The starting design is a helical minibinder of 75 residues, and the model cannot place it with any confidence on its target, an HxlR family transcriptional regulator from Sporomusa ovata. All structures and binding effects here are a prediction model's estimates, not measurements.

Target: MEITKCPIEITLSLISGKWTILIIRELLEAGKRFGELHKSIRPISAKILTQQLREMETNGLIERKVFSEIPPRVEYSLTPLGKSLLPIMVAMRNWGLNATSKHKTKCHYCKQCEPV

Starting design: SREEVVNAVINVYLAKVVAYGKDSAYLKRAAELLKSEGGEEELKKVARKRLENMSEEELREMLEFLRNFRPEEFQ

The predicted pose of the binder on its target:
């Protein structure tokens, strides 16, 4: 794969999907099953969630964890690469809040994006 | 329908246990159950009990996972 002119384009290619950041946000504290993610992320369709999870797994942001039950239980978790996006997400959140200060917007969705 | 998805999950799961059960830690318990007399019906019963509380969407995701499951792809 040949790198374009700006590494920021690489980052955007990994996180620019409408749902990508929301999925990362849901996985910050713990791995989750498909049904848990589907329930937690507004009216995302199951088809779109499947596509997003597959793409994020291919990009190395998440991994499937398989537990030997009957049938096996599957959870999705952030990889170390996926977790390393947290400082970027915090910066994006803070920029968004400041850029929309005229609208007095508060973040209602993600404790996990708050600085530790 | 949900019941059709449940039946598909059971059928695909059973096929995977038969194909890979001796070679996969993830399927070992199911393969051991299958060895017993009447084990196929008992395996189906245990699996159905686990599936009865899952949403249709989660069942469809499990079906997709099982259809593509190969032991060498998971640890």
């Amino acid at each position: 794969m040949e790198i374009t002119k700006c590494p920021i384009e690489i980052t955007l290619s990994l996180i620019s999907g409408k749902w990508t950041i929301l999925i990362i946000r849901e996985l910050l504290e713990a791995g989750k099953r498909f049904g848990e993610l589907h329930k937690s992320i507004r009216p995302i369709s199951a088809k779109i969630l499947t596509q997003q999870l597959r793409e994020m797994e291919t990009n190395g942001l998440i991994e499937r964890k398989v537990f030997s039950e009957i049938p096996p239980r599957v959870e999705y978790s952030l990889t170390p690469l996926g977790k390393s996006l947290l400082p970027i997400m915090v910066a994006m959140r803070n920029w968004g809040l400041n850029a929309t200060s005229k609208h007095k917007t508060k973040c209602h969705y993600c404790k996990q994006c708050e600085p530790v | 329908s949900r019941e059709e998805v449940v039946n598909a999950v059971i059928n695909v799961y059973l096929a995977k246990v038969v194909a890979y059960g001796k070679d996969s830690a993830y399927l070992k318990r199911a393969a051991e159950l299958l060895k017993s007399e009447g084990g196929e019906e008992e395996l189906k019963k245990v699996a159905r009990k686990r599936l009865e509380n899952m949403s249709e969407e989660e069942l469809r995701e499990m079906l997709e996972f099982l259809r593509n499951f190969r032991p060498e792809e998971f640890q």

Each variant is built on, and compared with, the incumbent, the best design so far. Swaps are always in the binder.

## Variant 1: R50I

Predicted binding of R50I is weaker than that of the starting design, which remains the incumbent. The swap trades a long, charged side chain in helix 3 for a branched hydrophobic one. Neither design docks reliably, so contacts cannot explain the difference.

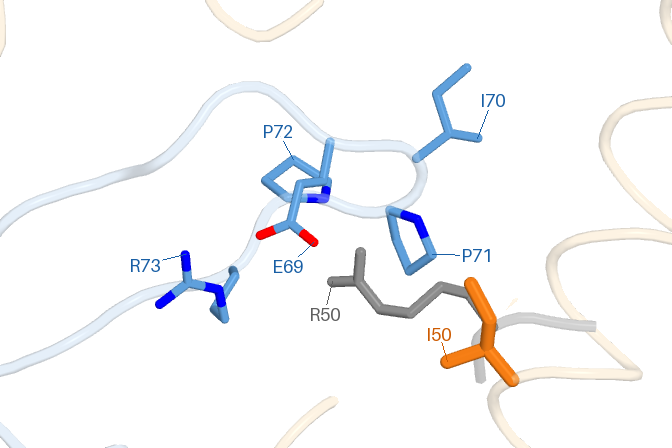
R50I near the target's Glu69 to Arg73, with the old side chain gray, the new one orange and target residues blue. Each close-up shows one of several predicted models, with close polar atoms joined by dashes; the text counts only contacts that most of the models share.

## Variant 2: L27G

Between the incumbent and L27G, the incumbent is the better predicted binder. Glycine strips a side chain from a binder loop and may loosen it, but both poses are too uncertain to interpret.

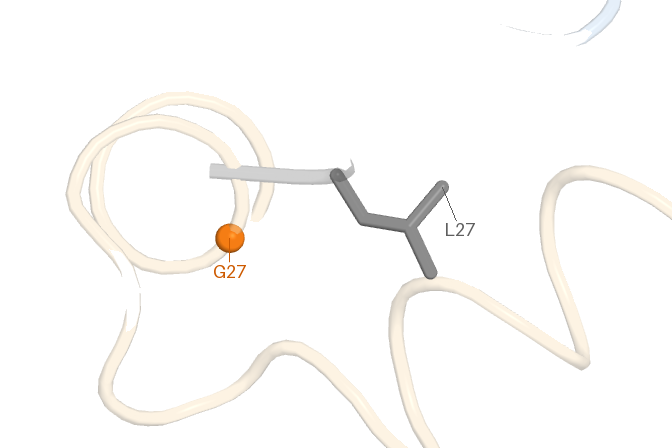
L27G, with the old binder laid onto the new pose and no target residue close enough to draw.

## Variant 3: R29M

With R29M in place, predicted binding rises, and the swap is carried forward. A pose now emerges in which Met29, in helix 2, grazes Ile70 on a target loop. An uncharged side chain may suit that hydrophobic neighbor, though so light a touch explains little.

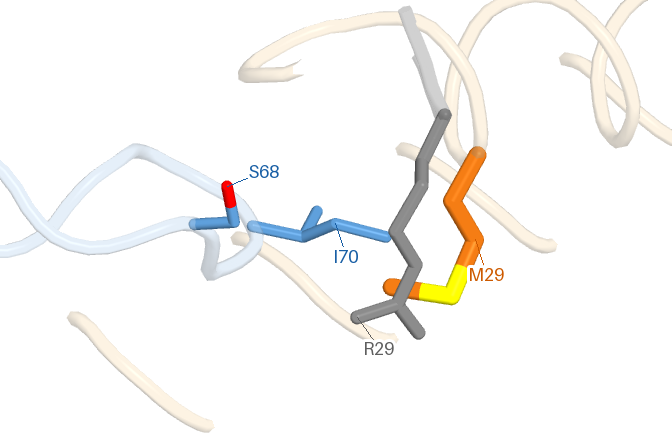
R29M beside the target's Ser68 and Ile70.

## Variant 4: M29R/V46M

M29R/V46M is predicted to bind more strongly than the incumbent, and replaces it. The restored Arg29 has no lasting target contact, while Met46 in helix 3 rests against the target's Ile70, as valine did. Only V46M now separates this design from the start, so it earns the credit for the gain over that design. Flexible methionine probably fits around Ile70 better.

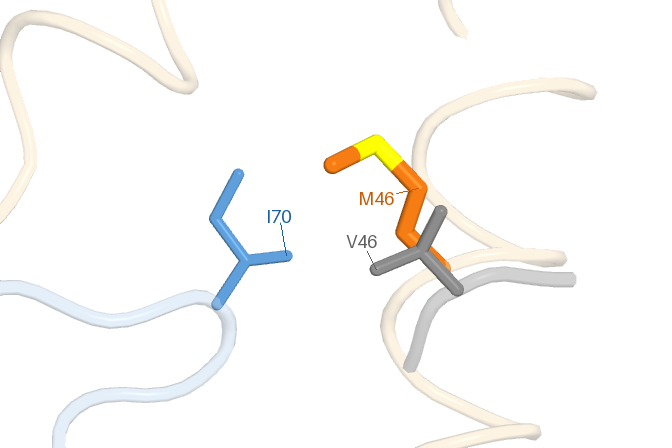
V46M beside the target's Ile70.

## Variant 5: E58I

Set against E58I, the incumbent is by far the better predicted binder. Glu58, in helix 4, lies against the target's Arg33 and Gly35 and forms a salt bridge with the arginine. Isoleucine cannot pair with that charge, which may be why the pose becomes uncertain.

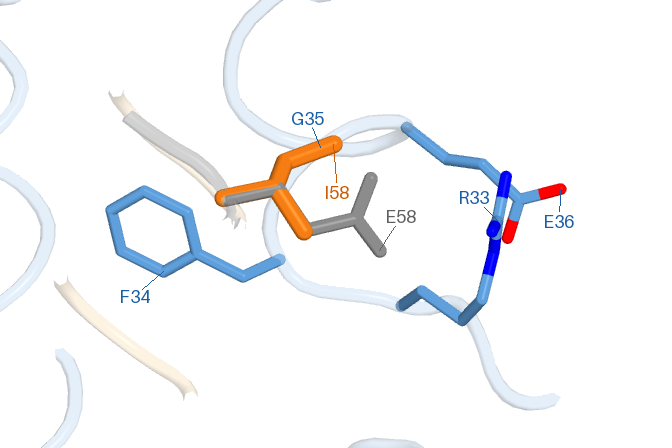
E58I laid onto the earlier design's pose, near the target's Arg33, Phe34 and Gly35.

## Variant 6: M46Y

With M46Y, predicted binding falls steeply, and Met46 stays. Methionine nestles against the target's Ile70, whereas the tyrosine variant finds no reliable placement. A site that accepts valine and methionine may lack room for a rigid ring.

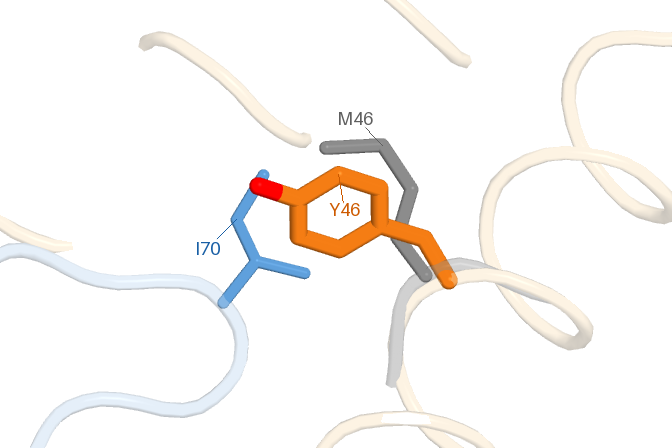
M46Y beside the target's Ile70.

## Variant 7: E61W

Predicted binding of E61W is far stronger than the incumbent's, and the swap is kept. Glu61, in helix 4, touches the target's Phe34, hydrogen bonds to Thr50 and Tyr76, and forms a salt bridge with Arg54. Trp61 gives up the Thr50 and Arg54 links but covers Phe34, Val74 and Tyr76, still hydrogen bonding to the tyrosine. Burying this largely hydrophobic patch apparently outweighs the lost polar contacts.

Elsewhere, the binder's Glu58 gains a hydrogen bond to the backbone of the target's Gly35 and stops pressing against Arg33, though their salt bridge persists. The binder's Leu27 and Met62 ease away from the target's Pro72 and Pro71, respectively.

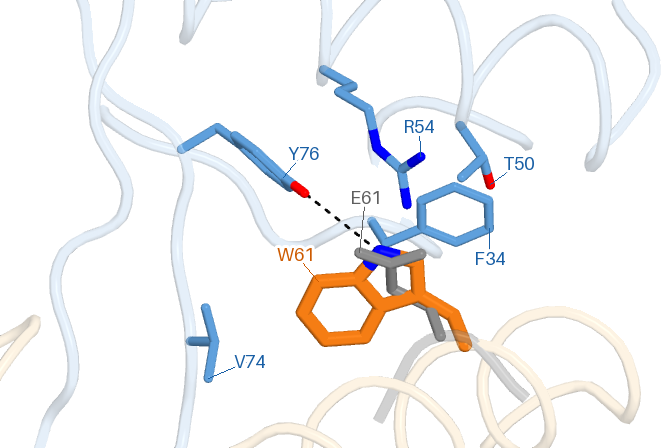
E61W among the target's Phe34, Thr50, Arg54, Val74 and Tyr76.

## Variant 8: Y13H/F65Y

Of the incumbent and Y13H/F65Y, the incumbent is expected to bind much better. Tyr13, in helix 1, spans the target's Ile70, Pro71 and Pro72, and the smaller histidine misses Pro72. In helix 4, Tyr65 keeps the target's Val74 but trades Val66 for Arg64. Despite new contacts elsewhere, the binder's Glu58 also loses its backbone hydrogen bond. Both swaps add polarity against hydrophobic surface, so either could be responsible.

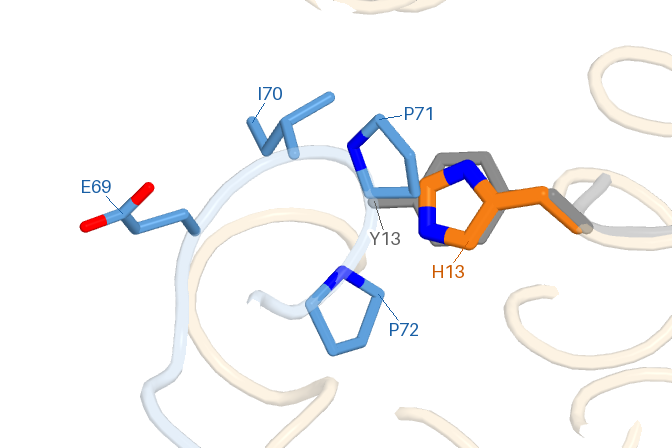
Y13H beside the target's Ile70, Pro71 and Pro72.

## Variant 9: K22G/A47S

With K22G/A47S, predicted binding stays about level, and neither swap is kept. Binder loop position 22 makes no steady contact with either side chain. In helix 3, Ala47 sits against the target's Pro71, while the similarly small serine only brushes Ile70 and Pro71.

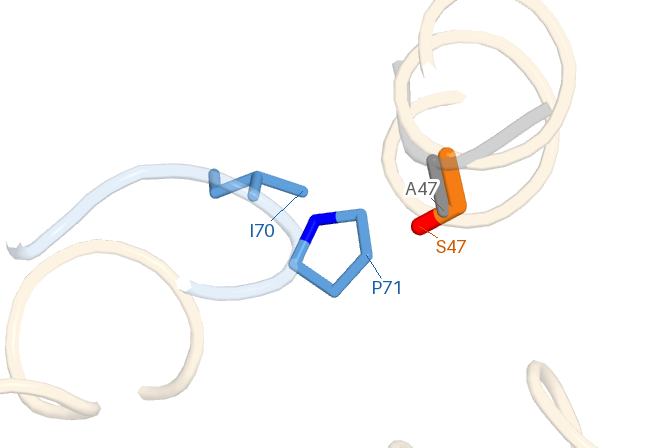
A47S beside the target's Ile70 and Pro71.

## Variant 10: E57Y/E58Y

E57Y/E58Y has far weaker predicted binding than the incumbent. In helix 4, Glu57 lies against the target's His38 and Ala46, while Glu58 holds Arg33 and Gly35. With tyrosines there, the pose becomes unreliable. Losing the Arg33 salt bridge is a plausible cause, as with E58I, though Tyr57 may contribute.

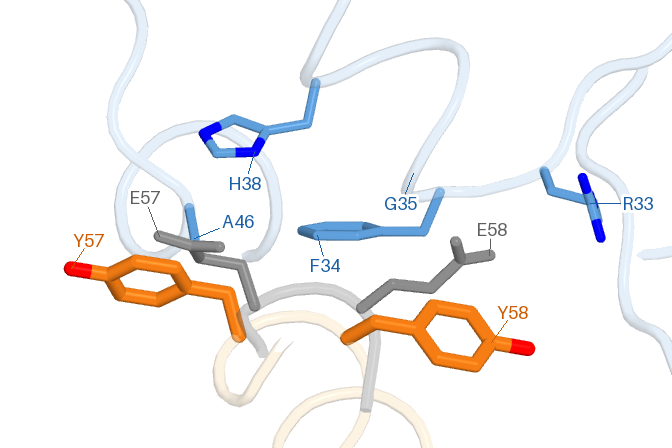
E57Y/E58Y near the target's Arg33, Gly35, His38 and Ala46.

## Variant 11: Y26E/L43V

Neither Y26E/L43V nor the incumbent is the clearly better predicted binder, so the incumbent stands. In a binder loop, Tyr26 touches the target's Val66 and Ser68, while glutamate keeps only Val66. In helix 3, shortening Leu43 to valine leaves just a glancing contact with the target's Ile70. The binder's Phe74 also leaves the target's Arg64 and Val66, so these contacts seem fairly dispensable.

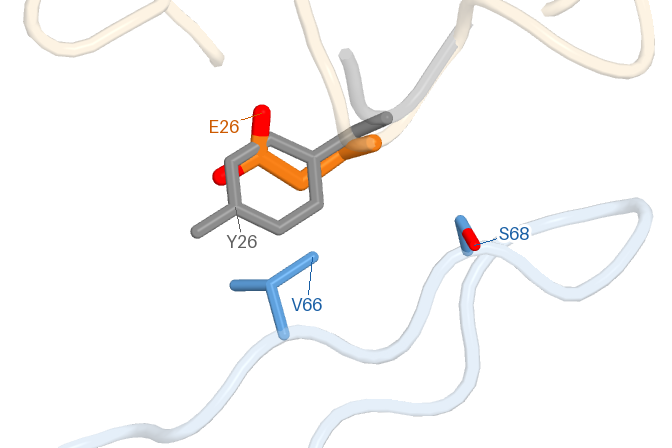
Y26E beside the target's Val66 and Ser68.

## Variant 12: F65T

With F65T, predicted binding drops sharply. Phe65 covers Val66 and Val74 on the target's strands, while threonine merely skims Arg64. The small, polar side chain presumably leaves the valines exposed, and the incumbent keeps its phenylalanine.

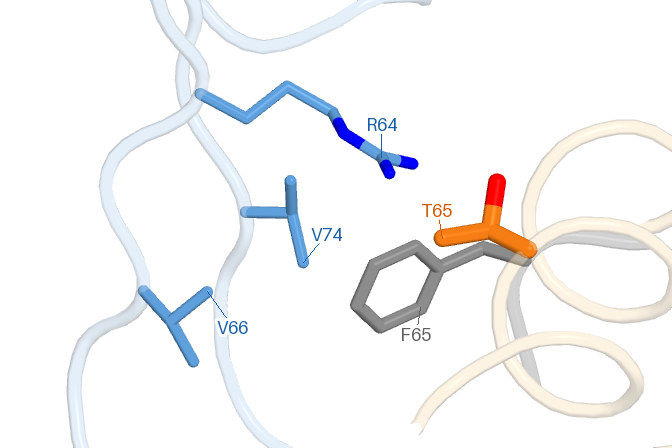
F65T near the target's Arg64, Val66 and Val74.

## Variant 13: L51T/E57K

Predicted binding of L51T/E57K is much weaker than the incumbent's. Leu51, in helix 3, has a faint contact with the target's Pro71 that threonine loses. Lys57 touches the target's His38 and Ala46 just as glutamate does. These contacts hardly explain the drop. The charge reversal could matter, as could a helix made less stable by threonine.

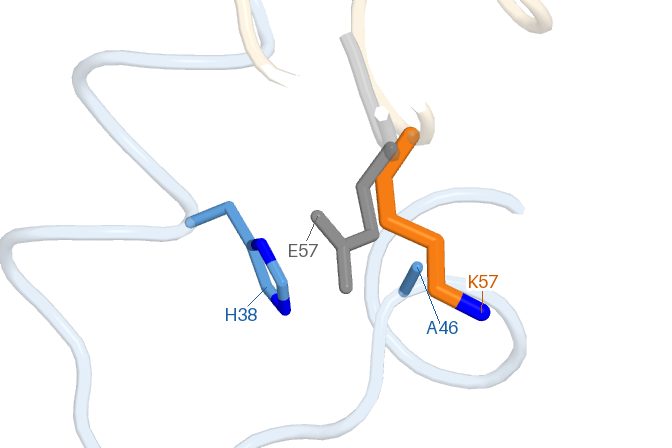
E57K beside the target's His38 and Ala46.

## Variant 14: Y13F/E58Q

Between the incumbent and Y13F/E58Q, the prediction strongly favors the incumbent. Phe13 retains tyrosine's contacts with the target's Ile70, Pro71 and Pro72. Gln58 keeps the hydrogen bond to the target's Gly35 but, being neutral, loses the Arg33 salt bridge. That fits the other swaps at 58, although the missing tyrosine hydroxyl cannot be ruled out as a cause.

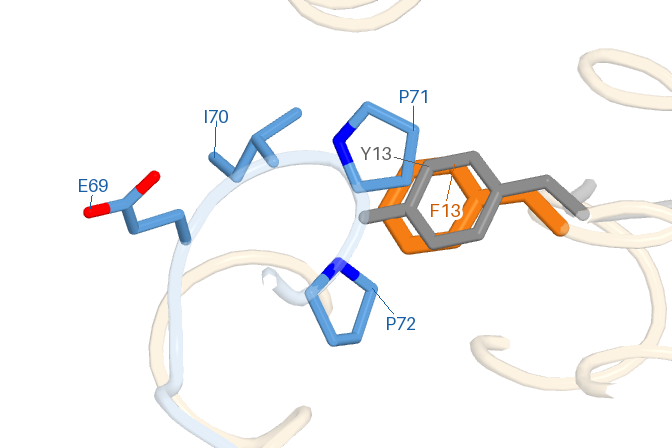
Y13F beside the target's Ile70, Pro71 and Pro72.

## Variant 15: L43M/A47R

With L43M/A47R, predicted binding falls a long way. Leu43 and Ala47 meet the target's Ile70 and Pro71, respectively, but the variant has no dependable pose. Arginine may be too bulky where alanine and serine fit, though its effect is not separated from that of Met43.

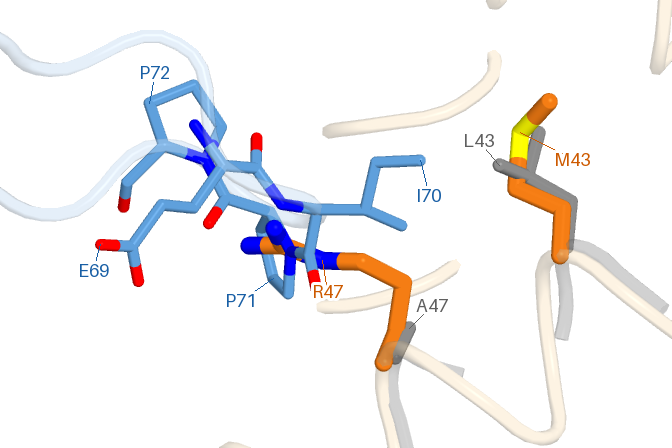
L43M/A47R laid onto the earlier design's pose, near the target's Ile70 and Pro71.

## Variant 16: L27F/A47S

L27F/A47S is predicted to bind more strongly than the incumbent, and both swaps are carried forward. Phe27, like leucine, only grazes the target's Pro72, and Ser47 sits against Pro71 as alanine did. The binder's Phe69 newly reaches the target's Val66, which may help. A47S brought no gain alongside K22G, hinting at a role for Phe27, but neither swap is tested alone.

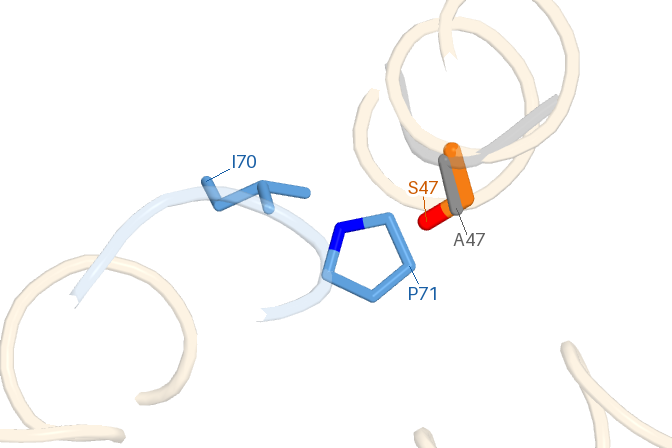
A47S beside the target's Ile70 and Pro71.

## Variant 17: F65W

Of the incumbent and F65W, the incumbent is the better predicted binder. Both rings cover the target's Val66 and Val74, but tryptophan trades Arg64 for Pro72. The binder's Phe69 and Phe74 lose their hold on the target strand bearing Val66, suggesting that the larger ring displaces its neighbors.

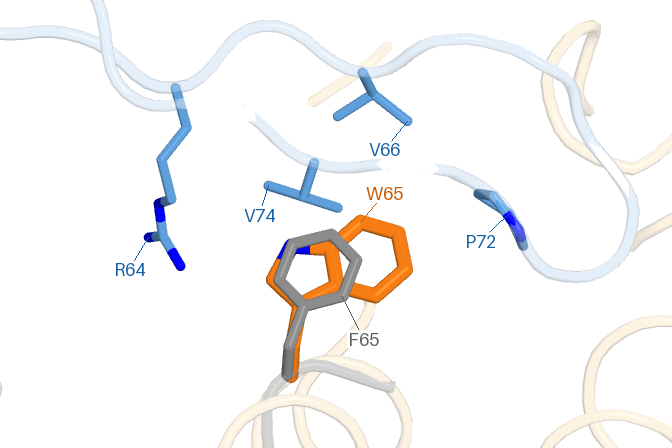
F65W among the target's Arg64, Val66, Pro72 and Val74.

## What the target wants

The best design overall is variant 16, carrying L27F/V46M/A47S/E61W. It has a confidently modelled interface and far stronger predicted binding than the start.

Final design: SREEVVNAVINVYLAKVVAYGKDSAYFKRAAELLKSEGGEEELKKMSRKRLENMSEEELRWMLEFLRNFRPEEFQ

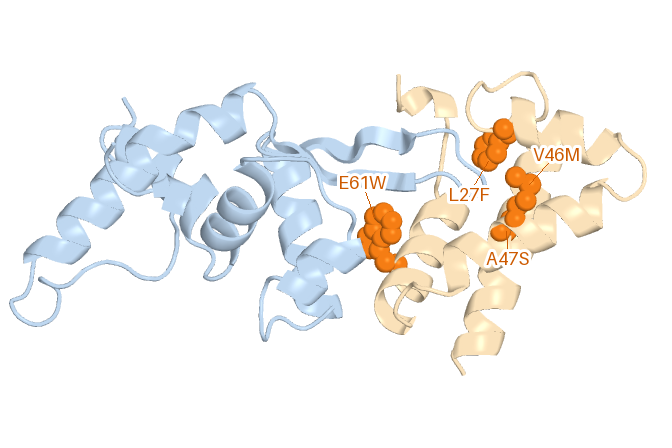
The final complex, with the target pale blue, the binder pale orange and side chains that differ from the start as orange spheres.

The predictions favor a hydrophobic cradle for the target's loop from Ile70 to Pro72. The binder's Tyr13 spans it, Arg29, Ala30, Leu43 and Met46 surround Ile70, and Ser47 meets Pro71. The binder's Arg50 adds a salt bridge to the target's Glu69 and hydrogen bonds to the loop's backbone. Flexible methionine is preferred at 46, and a small residue appears to suit 47.

Along binder helix 4, the predictions favor tryptophan at 61 over the target's Phe34, Val74 and Tyr76, and phenylalanine at 65 over Val66 and Val74. They also favor a negative charge at 58 facing the target's Arg33 and, less certainly, glutamate at 57. Binder positions 22, 26 and 43 look more forgiving.

The changes to avoid, by these predictions, are removing the charge at 58, placing tyrosine at 46, making 65 much smaller or larger, and probably crowding 47.